Biochemist: What surface does this nanobody cover? Its target is an Lrp/AsnC family transcriptional regulator from a Candidatus Bathyarchaeota archaeon.

Target: MFFCCCLWWVLLVFRLDDKDRRILNLLQENSRTSYTHIANELGISEATVRYRVKNLIDNGIINKFTVLLNPKKIGYSTTGILMVKIAPDHFEKTSEQISDLTEAYHVFQNTGEYNIVAVVHAHDLEHLSDLRKRVEMMPGVREVSLSAATRLIKIKTSFDL

Starting nanobody: QVQLVESGGALVQPGGSLRLSCAASGFTVGNYRSRWYRQAPGKEREWVAGMYPFSDSTSYEDSVKGRFTISRDDARNTVYLQMNSLKPEDTAVYYCNVKWYNNYWGQGTQVTVSS

Co-folded model of the target and the binder:
Amino acid sequence: MFFCCCLWWVLLVFRLDDKDRRILNLLQENSRTSYTHIANELGISEATVRYRVKNLIDNGIINKFTVLLNPKKIGYSTTGILMVKIAPDHFEKTSEQISDLTEAYHVFQNTGEYNIVAVVHAHDLEHLSDLRKRVEMMPGVREVSLSAATRLIKIKTSFDL
Amino acid sequence: QVQLVESGGALVQPGGSLRLSCAASGFTVGNYRSRWYRQAPGKEREWVAGMYPFSDSTSYEDSVKGRFTISRDDARNTVYLQMNSLKPEDTAVYYCNVKWYNNYWGQGTQVTVSS
């Protein structure tokens, strides 16, 4: 019964036109880019850019304007992958606790042996070790696997449109 | 400016029902993890229910499962908590919460279950 999935997708996706995609690409490269600059790049009025950006925000395409930081330069010198096996009867409450950890930056429910996987940032290996122990003490935690990244090879937070 | 405004808290009899509302502005609520928390006098704030972003999937704390239902109306940008079969131990201030990069909280709405 998947014939409706394609129609559903088309009917529910807000139509991004070429100008919308170009606005989003420019803002993802530098969100401080002026609307005047965007207007000049696209050959449209600044008022039209403002209207399009407002619509992108109102329709939930643009979630937030923010900045990206270098974790090492702000004292988070150690990145880890946290993998947790949580008993089913504790999963919902304990996954909320993991998601509230200040060290946890991305938290996923996974298929496979470990049903929680997270990207974590810590100050150093001792901090990472302490984090592991805190997670091990959470209700229903059966196993914790925590590995430290030795190099950050690539980080990309933008989407090519 | 993210804003969450709860409403619907009241005094109800044990066994009664109540629906809480959380009106969101400044963002699309369905793009974020939406949660309800509660805090009884002298106790820590505890998680009650949540909805996952980009889906209709829900989760509940064991003591409310089967009695409470979280839901979302995307057209109104509002999250609800339908509370049925209320017990005196459900008495608390209920808080709407949205989680992405930061936790955003409403100011809370008082629910009192008392004969």
């Amino acid at each position: 019964m998947f014939f409706c999935c394609c129609l559903w997708w088309v009917l529910l996706v807000f139509r991004l036109d070429d100008k919308d995609r170009r606005i989003l690409n420019l803002l993802q490269e530098n969100s401080r880019t002026s609307y005047t600059h965007i207007a000049n790049e696209l050959g449209i009025s600044e008022a039209t850019v403002r209207y399009r950006v407002k619509n992108l925000i109102d329709n939930g395409i643009i979630n937030k304007f923010t900045v990206l930081l270098n974790p090492k330069k702000i004292g988070y010198s150690t990145t880890g992958i946290l993998m947790v096996k949580i008993a089913p009867d504790h999963f919902e409450k304990t996954s909320e606790q993991i998601s509230d950890l200040t060290e946890a930056y991305h938290v996923f429910q996974n298929t496979g042996e470990y049903n929680i996987v997270a990207v974590v940032h810590a100050h150093d290996l001792e901090h990472l070790s302490d984090l592991r122990k805190r997670v091990e003490m959470m209700p229903g935690v059966r196993e914790v696997s925590l590995s430290a990244a030795t190099r950050l090879i690539k980080i990309k937070t933008s989407f090519d449109l | 400016q993210v804003q969450l405004v709860e409403s619907g808290g009241a005094l109800v009899q044990p066994g009664g029902s109540l629906r809480l509302s959380c009106a969101a502005s400044g963002f699309t609520v369905g793009n974020y993890r939406s949660r309800w928390y509660r805090q009884a006098p002298g106790k820590e704030r505890e998680w009650v229910a949540g909805m996952y972003p980009f889906s209709d999937s829900t989760s509940y704390e064991d003591s409310v499962k089967g009695r409470f239902t979280i839901s979302r109306d995307d057209a109104r940008n509002t999250v609800y908590l339908q509370m049925n079969s209320l017990k005196p131990e459900d008495t608390a201030v209920y808080y709407c919460n949205v989680k992405w990069y930061n936790n955003y909280w409403g100011q809370g709405t008082q629910v009192t279950v008392s004969s």

Structural biologist: It covers a largely acidic helix bearing target E92, K93, E96, S99 and D100, and a loop bearing G60, N63 and K64. Numbering is sequential along each chain, with no antibody scheme. All structures and effects on binding here are computed by a prediction model, not measured.

Biochemist: Do the binder replacements G30R and N102D weaken binding?

Structural biologist: No, they are predicted to strengthen it, and this variant becomes the incumbent, the design to build on. In CDR3, N102 only grazes target K64, whereas D102 packs against it and forms a salt bridge. Position 30 in CDR1 has no stable contact either way. The charge pairing plausibly helps, but neither replacement appears alone.

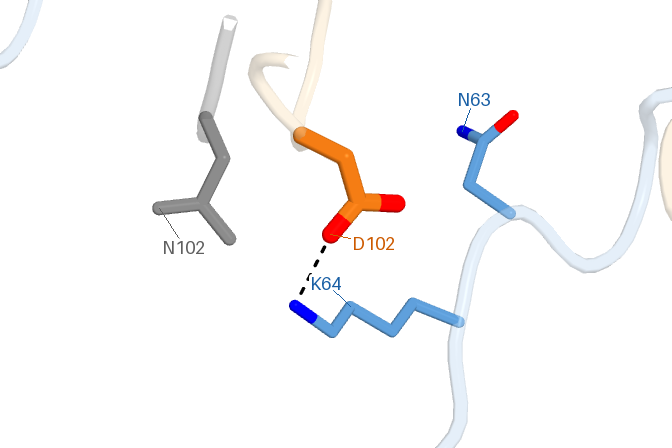
N102D beside target N63 and K64, with the old side chain gray, the new one orange and target residues blue. Dashes in these pictures mark polar contacts in a single prediction; the text follows the consensus of the predictions, so the two can differ.

Biochemist: Claim: D102E makes a better binder than the incumbent. Agree or disagree?

Structural biologist: Disagree; it is predicted to bind worse, so D102 stays. Both acids pack against target K64 and pair with its charge, so the contacts don't explain why the longer one loses.

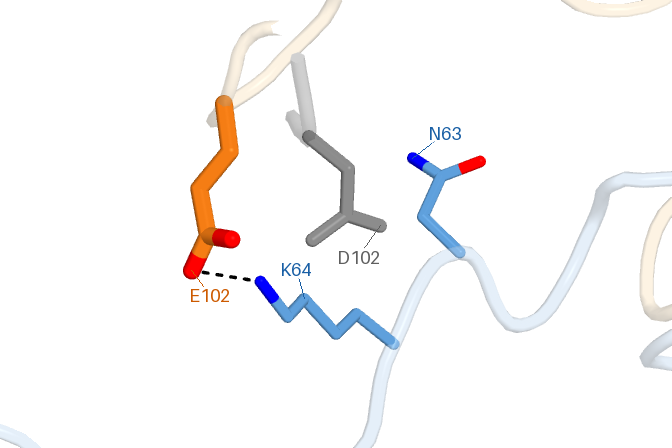
D102E beside target N63 and K64.

Biochemist: What do Y32R, S59H and K99S do to affinity?

Structural biologist: They raise predicted affinity, and all carry forward. In CDR1, R32 hydrogen-bonds to the backbone of target N63, which Y32 only brushes. In CDR2, H59 keeps serine's packing against target E92 and reaches E96 with a hydrogen bond. Shortening CDR3's K99 removes its bonds to target S99 and D100, while binder R33 and R35 pick up that serine. Binder D102 also loses its salt bridge. The credit belongs to the combination.

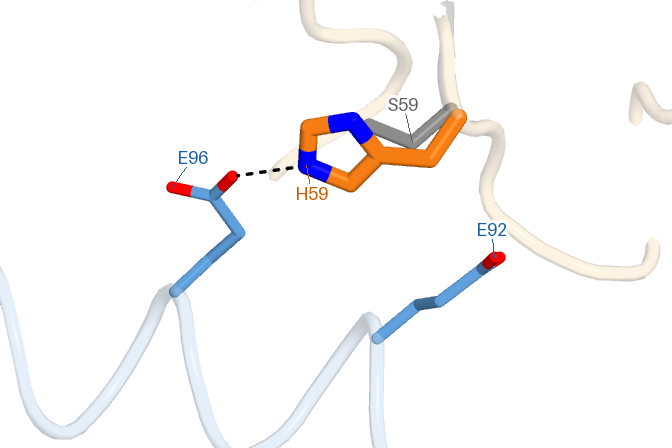
S59H beside target E92 and E96.

Biochemist: Are R35H and Y101E bad news for binding?

Structural biologist: Yes, very bad news in the prediction, and the variant cannot be placed reliably. In the incumbent, CDR1's R35 forms salt bridges with target E96 and D100, and CDR3's Y101 rests against target N63. A shorter, mostly neutral histidine probably serves those acids poorly, though losing the tyrosine ring may also matter.

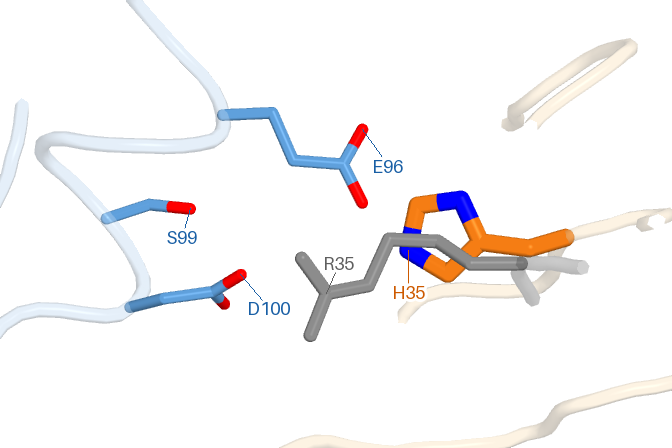
R35H with target E96, S99 and D100.

Biochemist: Does reverting with R30G weaken binding?

Structural biologist: No, predicted binding looks unaffected, and the incumbent keeps R30. The arginine only skims target D58 and N59, and glycine makes no lasting contact, suggesting that this side chain contributes little.

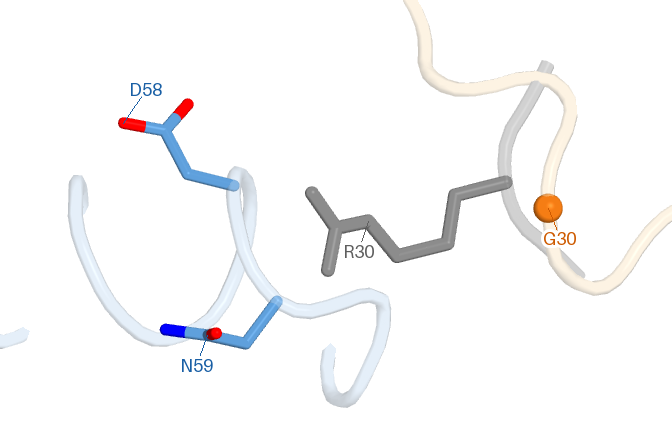
R30G near target D58 and N59.

Biochemist: Claim: R32L, S55V and W100H together beat the incumbent. Agree or disagree?

Structural biologist: Disagree; modelled binding is far worse. Leucine's side chain cannot supply R32's hydrogen bond to the target N63 backbone, which may be part of the cost. CDR2's position 55 stays out of steady contact, and H100 loses tryptophan's faint touch on target N63. Binder D102 regains its salt bridge to target K64 without rescuing the variant.

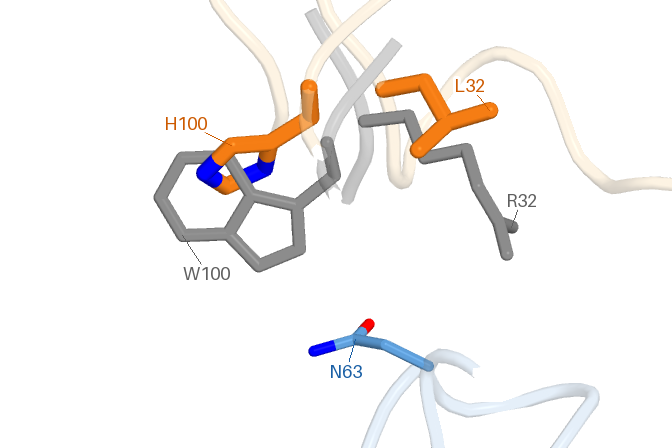
R32L and W100H near target N63.

Biochemist: What happens to affinity with T28I, H59S and N103K?

Structural biologist: Computed affinity falls sharply. Binder S59 still lies against target E92 but lacks histidine's hydrogen bond to E96, a possible cause. I28 packs against target D58, which threonine hardly reaches, and binder position 103 has no stable contact before or after.

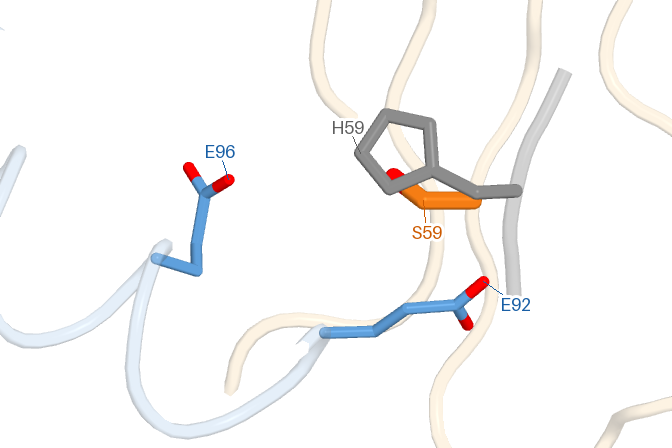
H59S beside target E92 and E96.

Biochemist: Is H59S bad news when combined with S55T and D102N?

Structural biologist: Yes, predicted binding is much worse. The hydrogen bond to target E96 disappears again, N102 only grazes target K64 where aspartate packs, and T55, like serine, has no steady partner. Both variants with H59S fare badly, which points toward histidine mattering without isolating it.

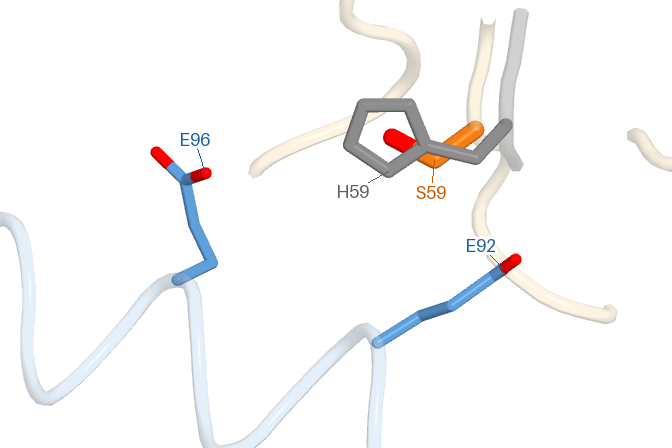
H59S with target E92 and E96.

Biochemist: Does Y52W weaken binding?

Structural biologist: No, it looks unchanged in the model, so Y52 stays. This CDR2 tyrosine brushes target Q109, while the larger tryptophan settles against E96. Meanwhile, framework W47 loses its packing against target E92, so gain and loss may cancel.

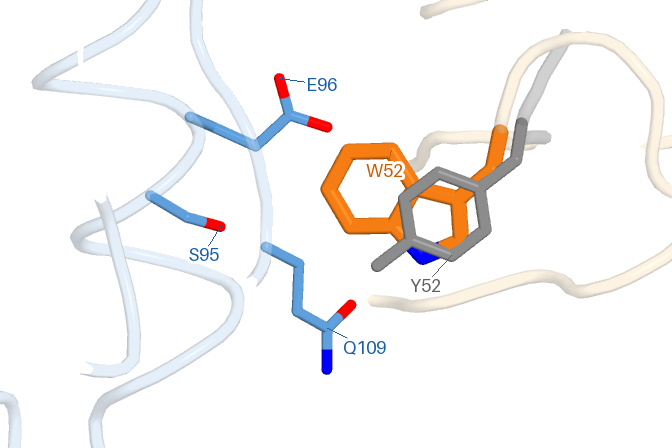
Y52W near target S95, E96 and Q109.

Biochemist: Claim: the variant with R35Y and D102Y binds better. Agree or disagree?

Structural biologist: Disagree; it is predicted to bind far worse, with no dependable pose to inspect. The incumbent has R35 paired with target E96 and D100, and D102 against target K64. Tyrosines remove the complementary charge and add bulk at both sites, and either could hurt.

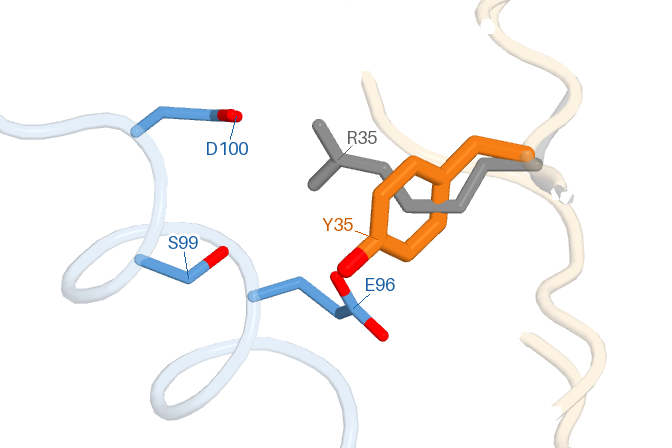
R35Y laid onto the earlier design's pose, with target E96, S99 and D100.

Biochemist: What do R33T, R35H and D102Y do to affinity?

Structural biologist: They greatly lower expected affinity, and the binding geometry becomes uncertain. The incumbent's R33 and R35 both engage target E96 and S99, with R35 also reaching D100. Stripping positive charge from opposite this acidic helix is a likely cause, though replacing the aspartate beside target K64 may contribute.

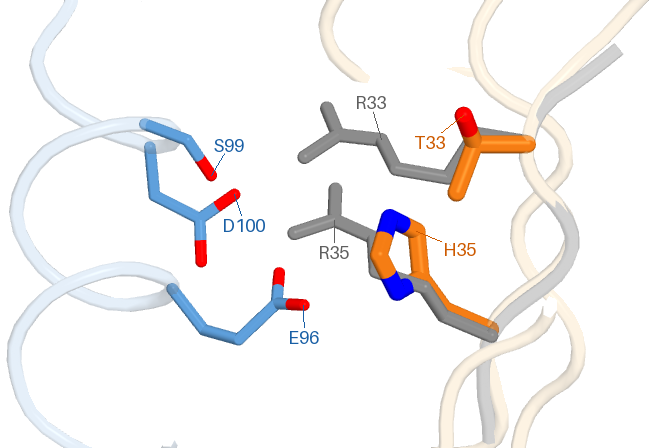
R35H and R33T laid onto the earlier design's pose, with target E96, S99 and D100.

Biochemist: Are N31G, Y101F and D102T bad news?

Structural biologist: Yes, predicted binding is far weaker, and no trustworthy pose emerges to show why. In the incumbent, N31 skims target N59, Y101 lies against target N63, and D102 against target K64. Glycine's flexibility, the missing tyrosine hydroxyl or the lost charge could each matter. Keeping R33 and R35 is apparently not enough.

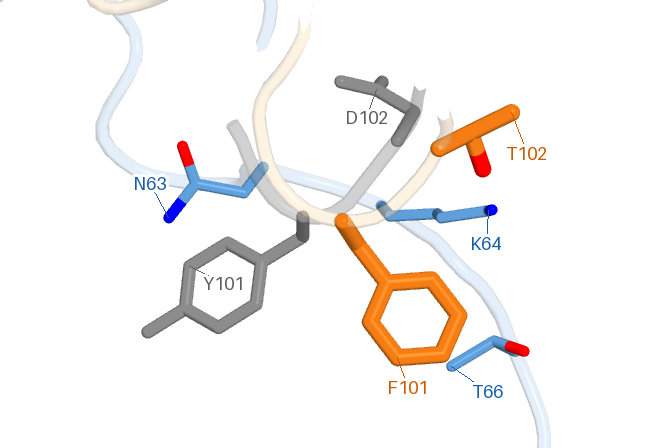
Y101F and D102T laid onto the earlier design's pose, with target N63, K64 and T66.

Biochemist: Does Y52Q weaken binding?

Structural biologist: No, computed binding holds steady, and the incumbent stands. Glutamine gives up tyrosine's light touch on target Q109, so a ring seems dispensable here. Binder H59 also loses its hydrogen bond to target E96, a warning against blaming the H59S outcomes on that bond alone.

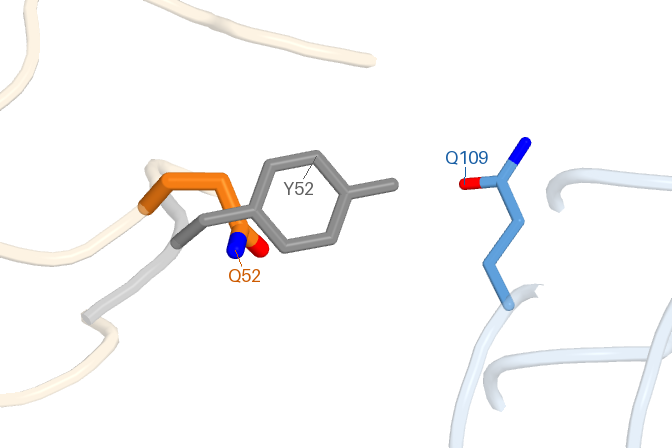
Y52Q near target Q109.

Biochemist: Claim: R33N, R35Y and Y101L improve on the incumbent. Agree or disagree?

Structural biologist: Disagree; the prediction is far worse, without a credible placement. Neutral side chains cannot reproduce the arginines' salt bridges to the target's acidic helix, and leucine removes the ring lying against target N63. This fits a need for positive charge, although the effects cannot be separated.

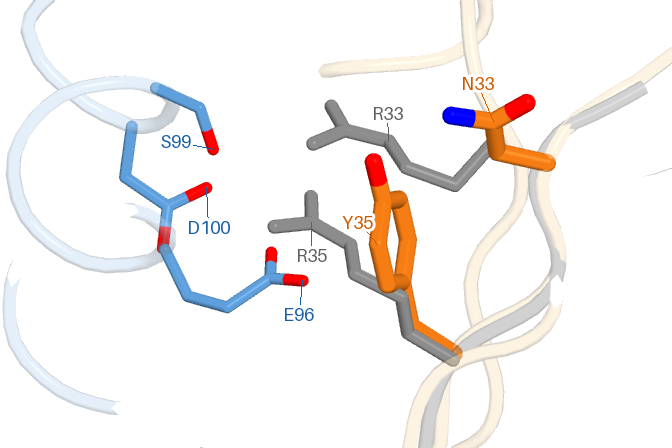
R35Y and R33N laid onto the earlier design's pose, with target E96, S99 and D100.

Biochemist: What does W100T do to affinity?

Structural biologist: It raises predicted affinity, giving a new incumbent. W100 scarcely meets target N63, and T100 has no stable contact, but other residues gain. Binder Y101 now hydrogen-bonds to target N63 and, through its own backbone, to K64, while binder N31 bonds to the target G60 backbone. Binder R35 loses its bond to target S99. The smaller, beta-branched residue may let the loops settle more favorably.

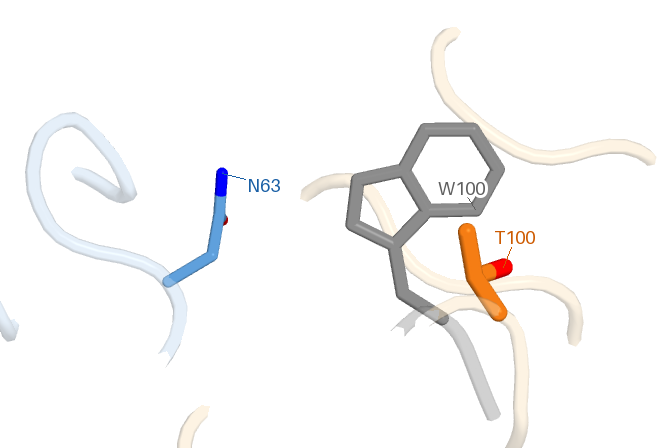
W100T near target N63.

Biochemist: Are R32E and D102N bad news for that incumbent?

Structural biologist: Yes, modelled binding is worse, so neither is kept. Glutamate cannot donate R32's hydrogen bond to the target N63 backbone, a loss it shares with leucine. Binder position 102 touches the target only lightly either way. Binder T28 gains hydrogen bonds to the target backbone at I57, D58 and G60, but W47 loses its packing against target E92 and K93, suggesting an unfavorable shift.

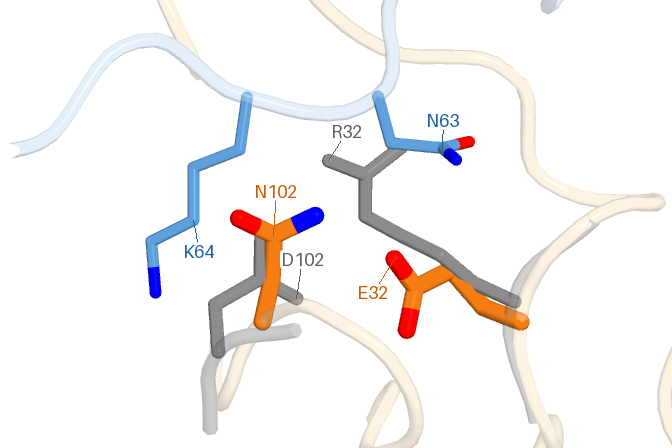
D102N and R32E near target N63 and K64.

Biochemist: Which design is best overall?

Structural biologist: The one carrying G30R, Y32R, S59H, K99S, W100T and N102D. It is predicted to bind far better than the start, with moderate confidence in its interface.

Final nanobody: QVQLVESGGALVQPGGSLRLSCAASGFTVRNRRSRWYRQAPGKEREWVAGMYPFSDSTHYEDSVKGRFTISRDDARNTVYLQMNSLKPEDTAVYYCNVSTYDNYWGQGTQVTVSS

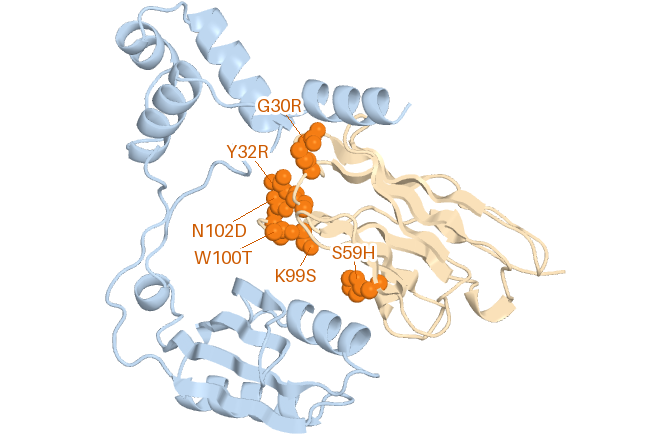
The final complex, with the target pale blue, the binder pale orange and side chains that differ from the start as orange spheres.

Biochemist: What does this target want from a binder?

Structural biologist: The predictions favor long, positive side chains facing the acidic helix, with binder R33 at target E96 and binder R35 at target E96 and D100. Histidine at binder position 59 seems preferable to serine. Framework Y37, W47, E61 and K65 add polar contacts and packing along that helix, though no variant probes them.

At the target's N63 and K64 loop, the predictions favor a binder with a long hydrogen-bond donor at 32, tyrosine at 101, aspartate over glutamate at 102, and threonine over tryptophan at 100. Binder positions 30 and 52 look tolerant. They disfavor neutralizing R33 or R35 and putting leucine or an acid at 32, although those lessons come from combined replacements.